Designing a small binder against a VOC domain protein

The chemical problem at this site was to cover a hydrophobic patch with charges all around it. On the target, a VOC domain-containing protein from Eubacteriales, helices presented alanine, phenylalanine, valine and leucine among arginines, an aspartate and a lysine, with loops alongside offering exposed backbone and a glutamate. A binder had to shield the nonpolar surface without stranding the polar groups beside it.

The target sequence was: MIIGQEHTGICVSNLDRSIAFYRDVMGFTMIKREEPKATRARKLGVPGSVIQIAVFEYGKGYQLELIQYLEPPNPNTYGEPVNSLGQVHISFKVDDIEKEIERMSKLGVEFVGGNDCEVNAEGPLKGWKWVYFKDPDGTNLELIEGDLERD

The starting design, a 94-residue minibinder, was: SKKEEIKLDKEVEEVIVEILIEVVEKKNLSEKEKEEFRKKLVEEIKKIKNKKVREKYLKNLDNFLELAQEGLSPEYIPYMIGMHYENVLRKEKQ

Predicted complex (target, then binder):
Amino acid sequence: MIIGQEHTGICVSNLDRSIAFYRDVMGFTMIKREEPKATRARKLGVPGSVIQIAVFEYGKGYQLELIQYLEPPNPNTYGEPVNSLGQVHISFKVDDIEKEIERMSKLGVEFVGGNDCEVNAEGPLKGWKWVYFKDPDGTNLELIEGDLERD
Amino acid sequence: SKKEEIKLDKEVEEVIVEILIEVVEKKNLSEKEKEEFRKKLVEEIKKIKNKKVREKYLKNLDNFLELAQEGLSPEYIPYMIGMHYENVLRKEKQ
């Protein structure tokens, strides 16, 4: 049976750039950085791959895996809008969303809809605050502040 | 061409990054030194061909200097500066 989520993996076009972003903007801790390695095509579904991986830890032991395909080239240059089928977003809990928006915008992050958050007006998540943004490759990310005990 | 503009602007961007890294490395700037670095950055930013990028860099100039003086990672500076340029390019395509 499934017993937990081991990590989230995202594809990046430039590993050093993404390492700098997730370390210095997101404040995550890099726990692993591998040398480039050739992979078996059938196992990834991408023939003739050479990949390089970095792994970050954040929060209470959650892991984010960054994968760069050194070969073959990425088929696209930037991520898709949040309403694209197959797209996901990663939501990160924060303790003070207004402070994080201010800090991250000074570091060059542009938040969707402006450098402020949305506040849910109604429903079971009333009062929850959230905002979307993107990493350097257009990966859809979210900050959220709300009932942290649900964690 | 647009490609030549981007190439030339990226060369100027590299100089801007080098100036900011120098600010990080010096740390305890006098007010005179801060003004000298600010003038150097303004002169380089004026060379940027893309008007929207030039305006965005000027608007954020004091923020860049403040972050550098506070010890922003030299490894992140190129990506912060480059991210501003790439965001303008994406909006121009929209």

All structures and outcomes here came from computational prediction, and none was measured in an assay.

At the start, binder helix 4 laid Y76, Y79, M80 and M83 across the target surface around A20, L107 and G108. From helix 3, N63 met target K106 and L67 met L107, while binder loop residue S73 hydrogen-bonded to target D24. Binder K56, N87 and K91 surrounded target E110, and R90 rested on target Y78. Each candidate carried a single edit to the template, meaning the best design up to that point.

Once F to Y at position 64 was made, the predicted interaction with the target weakened. Neither ring at this helix 3 position made steady contact with the target. Binder H84 even gained packing and a backbone hydrogen bond at target G108, so the contacts did not explain the decline.

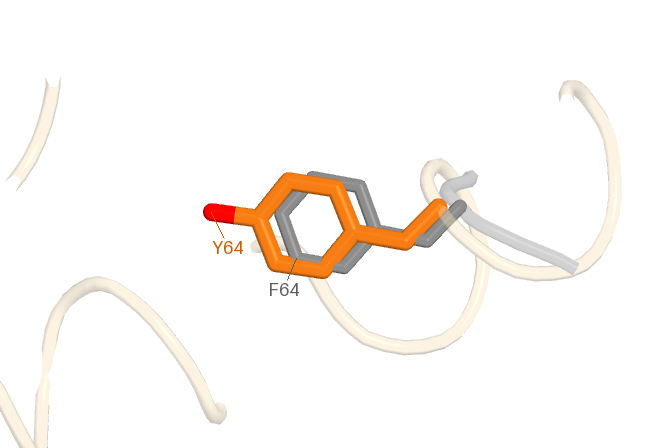
F to Y at position 64, with no target residue near enough to draw; close-ups show the old side chain in gray, the new in orange and target residues in blue. Dashes in these pictures mark polar contacts in a single prediction; the text goes by what most predictions agree on, which may be fewer bonds.

For L to I at position 72, predicted affinity was higher than the template's. Both side chains only grazed target L107 from the binder's loop, but binder M83 now packed against target F21, and H84 against G108. Branching nearer the backbone may have adjusted how the neighboring helix sat. This candidate became the template.

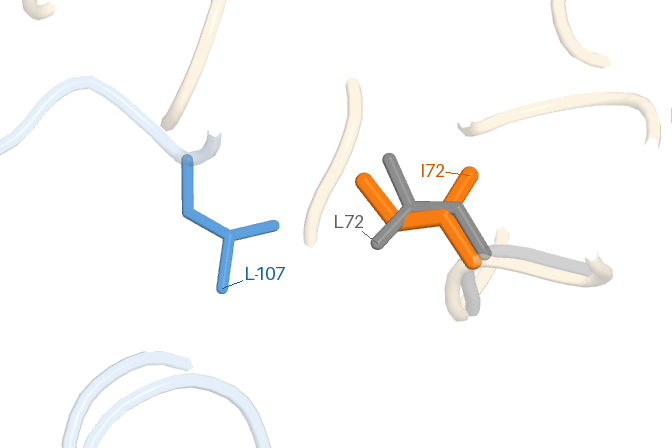
L to I at position 72, beside target L107.

The sequence containing Y to W at position 79 was predicted to bind far more loosely. The tyrosine, on helix 4, had lain against target D16, R17 and A20, whereas the tryptophan candidate could not be placed reliably on the target. The larger indole may have been too much for that surface to accommodate.

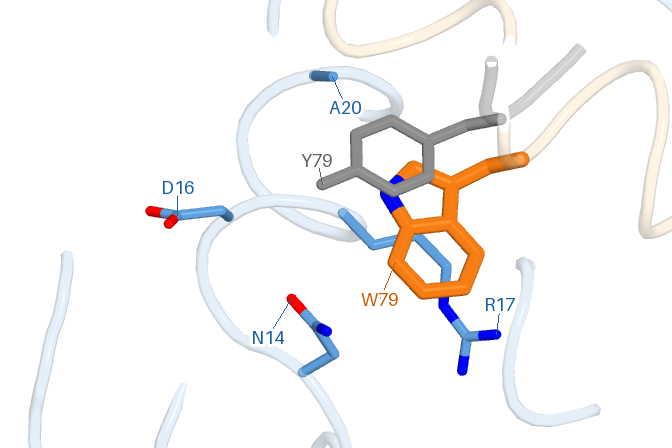
Y to W at position 79, with target N14, D16, R17 and A20.

The candidate with E to G at position 75 was modelled to bind worse. In the template this helix 4 glutamate formed a salt bridge with target R23. Glycine merely brushed target A20, and binder S73 lost its hydrogen bond to D24. The missing charge pair was the likeliest cause, though glycine may also have loosened the helix.

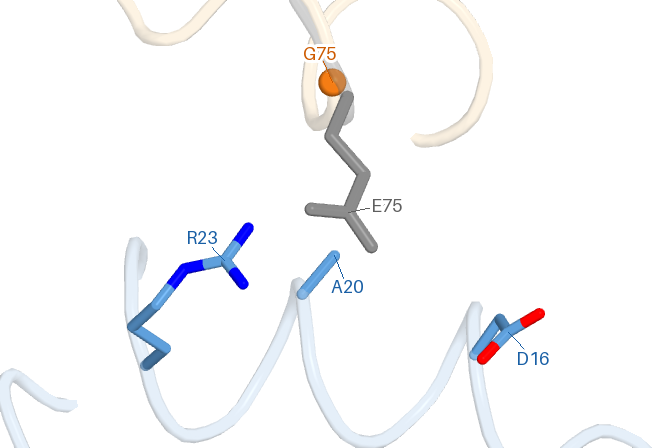
E to G at position 75, with target D16, A20 and R23.

With Y to F at position 76, the computed interaction was undermined. The tyrosine had nestled among target A20, F21, D24, V25 and L107 and hydrogen-bonded to the L107 backbone. Phenylalanine kept most of the packing but lost F21 and the hydrogen bond, and binder S73 let go of D24. The hydroxyl probably helped fix the ring in place.

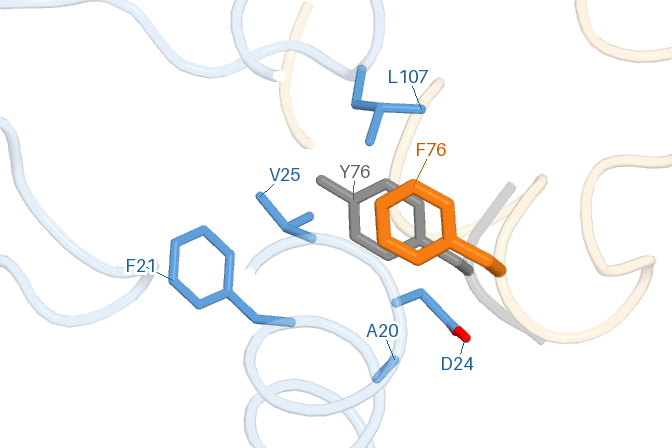
Y to F at position 76, among target A20, F21, D24, V25 and L107.

Predicted affinity for the candidate carrying N to E at position 63 was lower. The asparagine had both packed against target K106 and hydrogen-bonded to its backbone, and glutamate kept only the packing. An acid beside a lysine might look attractive, but no salt bridge appeared, and a carboxylate cannot donate a hydrogen bond as an amide can.

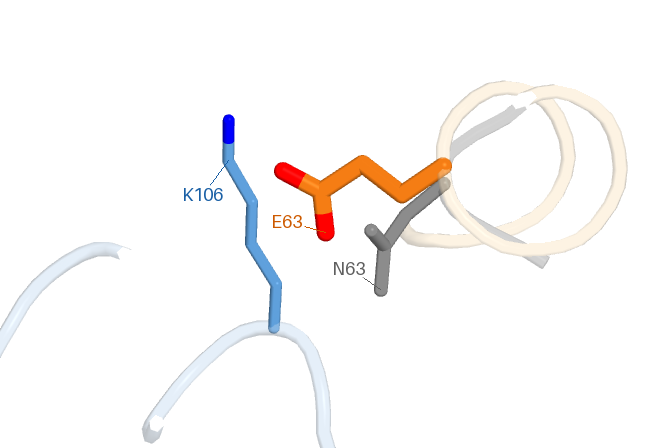
N to E at position 63, beside target K106.

The sequence with Y to F at position 79 bound more loosely in the prediction. Phenylalanine covered the same target residues, D16, R17 and A20, while binder S73 lost its bond to D24. The tyrosine hydroxyl had no identified partner, so the local contacts said little about why removing it mattered.

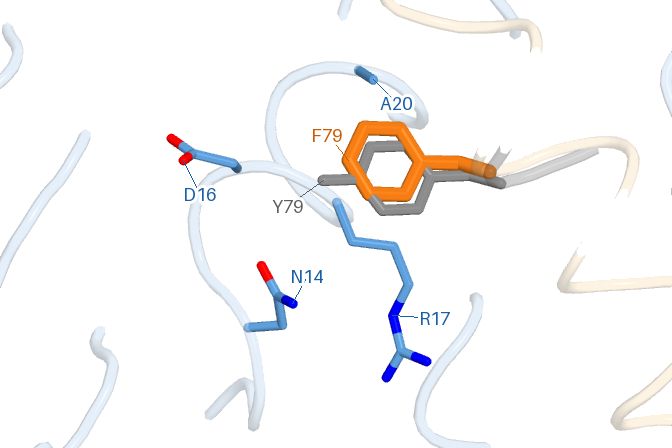
Y to F at position 79, with target N14, D16, R17 and A20.

The Y to D candidate at position 79 was expected to bind much worse. Aspartate touched target R17 without forming a salt bridge and gave up D16 and A20, and the bond from binder S73 to D24 vanished again. A carboxylate so close to target D16 may have been repelled, or costly to strip of water.

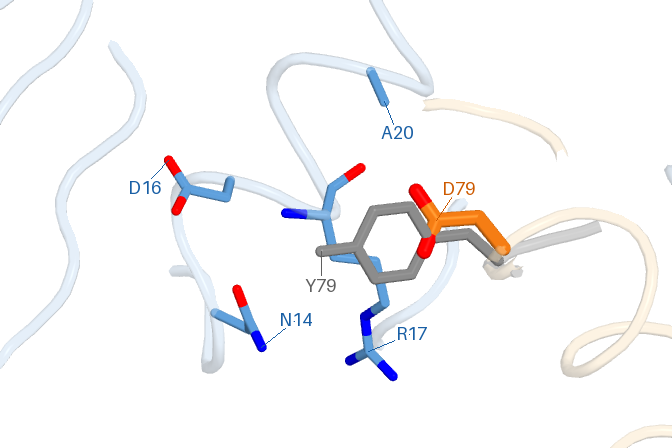
Y to D at position 79, with target N14, D16, R17 and A20.

Once R to D at position 90 was introduced, the predicted interaction was severely weakened. The arginine had reached from late in helix 4 to lie against target Y78, and with aspartate no dependable binding arrangement emerged. A short acid presumably could not replace a long cation against an aromatic ring, and it may have disturbed the charges around target E110.

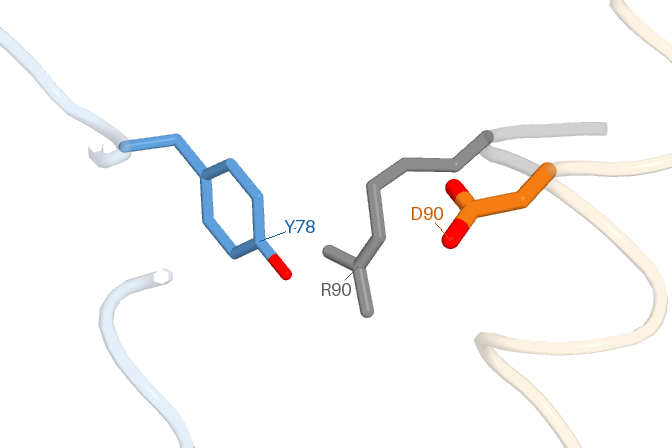
R to D at position 90, beside target Y78.

For N to W at position 63, computed affinity was far lower. Tryptophan still packed on target K106 but, like glutamate, lacked the backbone hydrogen bond. Binder S73 also switched from target D24 to R23, and binder Y79 came away from D16 and A20. Such distant changes suggested that the bulky ring had shifted the whole binder.

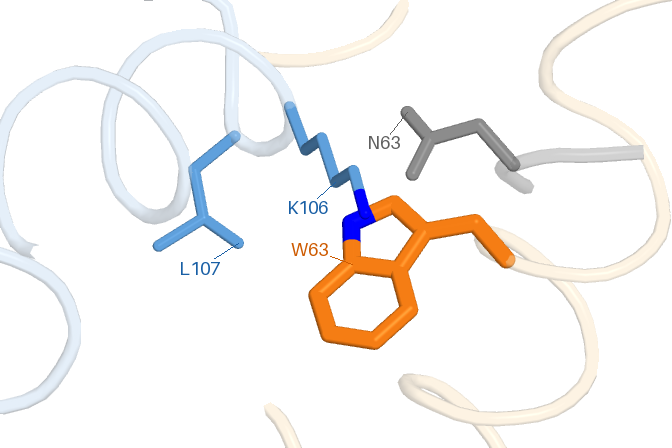
N to W at position 63, with target K106 and L107.

The sequence containing Y to R at position 76 was predicted to hold the target far more loosely. Where tyrosine had filled the hollow among target A20, F21, V25 and L107, arginine left the binder without a credible docked position. Burying a charge among those side chains was probably too costly, even with target D24 nearby.

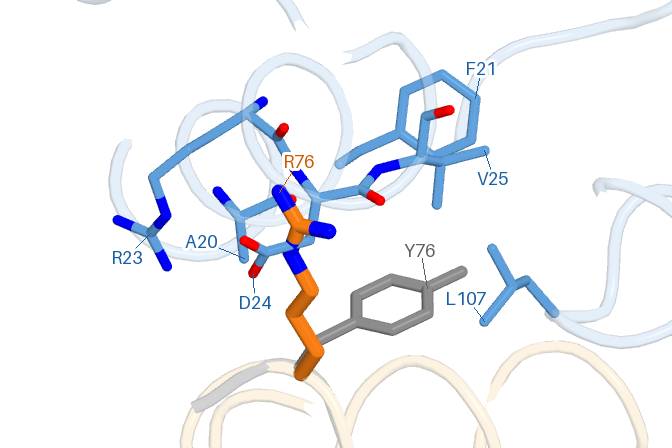
Y to R at position 76, with the variant laid onto the earlier design's pose, among target A20, F21, R23, D24, V25 and L107.

The candidate with E to H at position 75 was modelled to bind much worse. Histidine lost the salt bridge to target R23 and lay against D16 instead. Binder S73, Y79 and H84 lost contact with target D24, D16 and G108, respectively. As with glycine the charge pair was gone, and the ring may additionally have pushed the helix out of position.

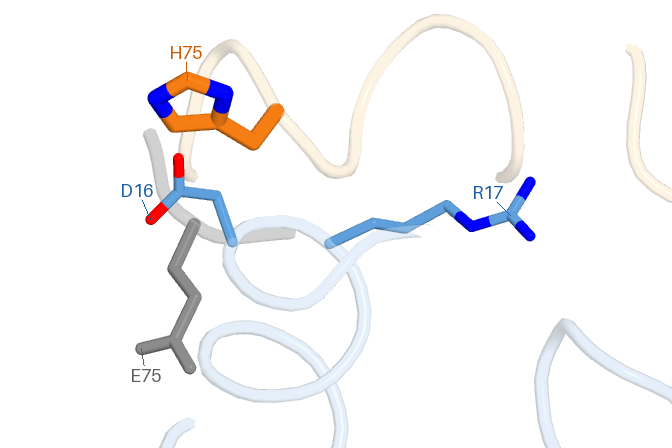
E to H at position 75, with the old binder laid onto the new pose, near target D16 and R17.

With Y to R at position 79, the predicted interaction was sharply undermined. The tyrosine's packing on target D16, R17 and A20 gave way to a complex too uncertain to interpret. Repulsion from target R17 was a plausible cause, and since aspartate had also fared badly, neither charge seemed to suit this position.

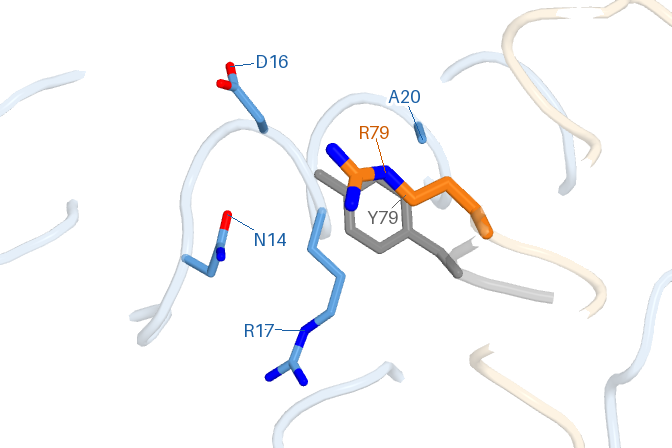
Y to R at position 79, with target N14, D16, R17 and A20.

Predicted affinity with I to Y at position 72 was similar to the template's. Where isoleucine had grazed target L107, tyrosine packed on L107 and D24 and hydrogen-bonded to the D24 backbone. Binder E86 gained a salt bridge to target R17, but M83 traded F21 and G108 for P136, and H84 left G108. Gains and losses apparently cancelled, and isoleucine stayed.

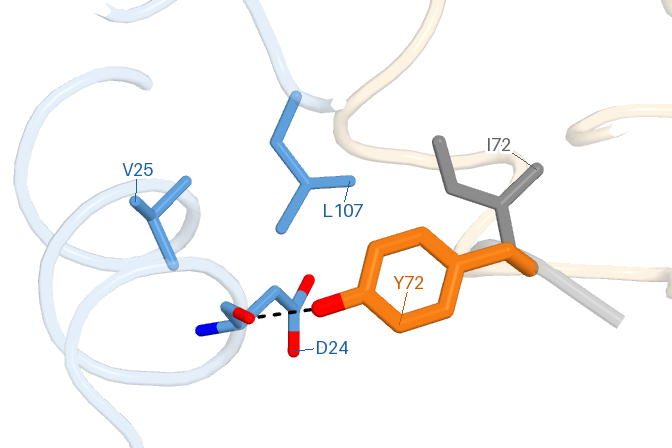
I to Y at position 72, with target D24, V25 and L107.

The sequence containing E to D at position 86 was computed to bind about as tightly as the template. The helix 4 glutamate had only skimmed target R17, and the shorter aspartate made no lasting contact. Binder H84 also slipped off target G108. Neither contact appeared to matter much, and the edit was not kept.

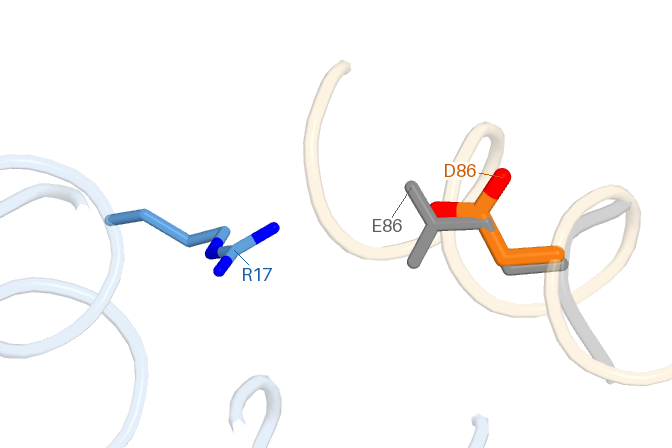
E to D at position 86, near target R17.

The Y to V candidate at position 79 was predicted to bind better. Valine kept only the packing on target R17, giving up D16 and A20, and binder H84 left G108. However, binder S73 added a hydrogen bond to target R23, M83 reached P136, and R90 hydrogen-bonded to target Y78. A small, uncharged side chain may have let helix 4 settle more favorably, which the rings and charged residues had not allowed. This became the template.

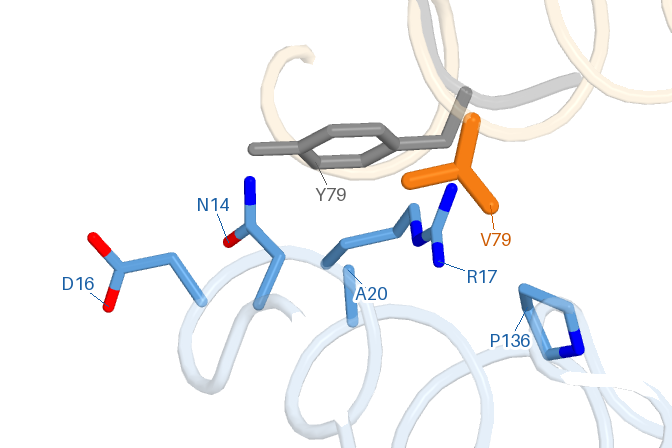
Y to V at position 79, with target N14, D16, R17, A20 and P136.

When F to Y at position 64 was made on this template, the predicted interaction was essentially preserved. Again neither ring steadily touched the target. Binder H84 regained target G108, while R90 lost its hydrogen bond to target Y78. An edit that had been unfavorable earlier was neutral in this background, and phenylalanine was retained.

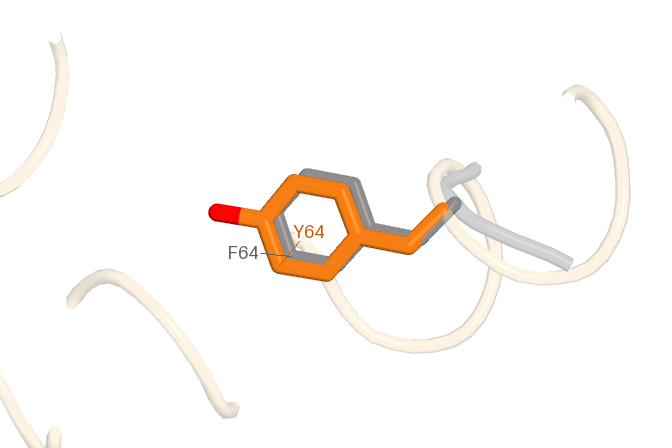
F to Y at position 64, with no target residue close enough to draw.

The best design overall combined L to I at position 72 with Y to V at position 79. It was predicted to bind far better than the start, with a confidently modelled interface.

Its sequence was: SKKEEIKLDKEVEEVIVEILIEVVEKKNLSEKEKEEFRKKLVEEIKKIKNKKVREKYLKNLDNFLELAQEGISPEYIPVMIGMHYENVLRKEKQ

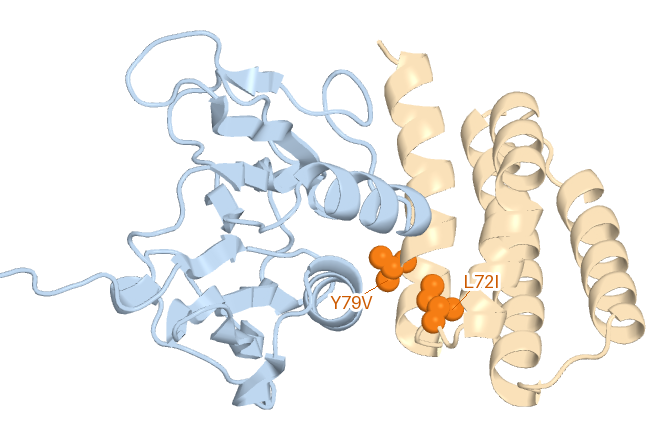
The whole final complex, with the target in pale blue, the binder in pale orange and the side chains that differ from the start as orange spheres.

Taken together, the predictions favored a tyrosine at binder position 76, with its ring in the target's hydrophobic patch and a hydrogen bond to the L107 backbone. Around it they favored an acid at 75 for target R23, a small amide at 63 for the K106 backbone, and arginine at 90 against target Y78. Binder L67, M80 and M83 supplied further nonpolar cover, and K56, N87 and K91 met target E110, though none of these was varied. The bond from binder S73 to target D24 was also untested directly, but its loss repeatedly accompanied weaker predicted binding.

At position 79 the predictions preferred compact, uncharged valine, and at 72 either isoleucine or tyrosine over leucine, while the edits at 64 and 86 offered nothing. They argued against charge or a large ring at 79, a cation or a missing hydroxyl at 76, bulk or an acid at 63, an acid at 90, and giving up the acid at 75. Extra contact at an edited residue was a poor guide, since both retained edits appeared to work through the fit of the rest of the interface.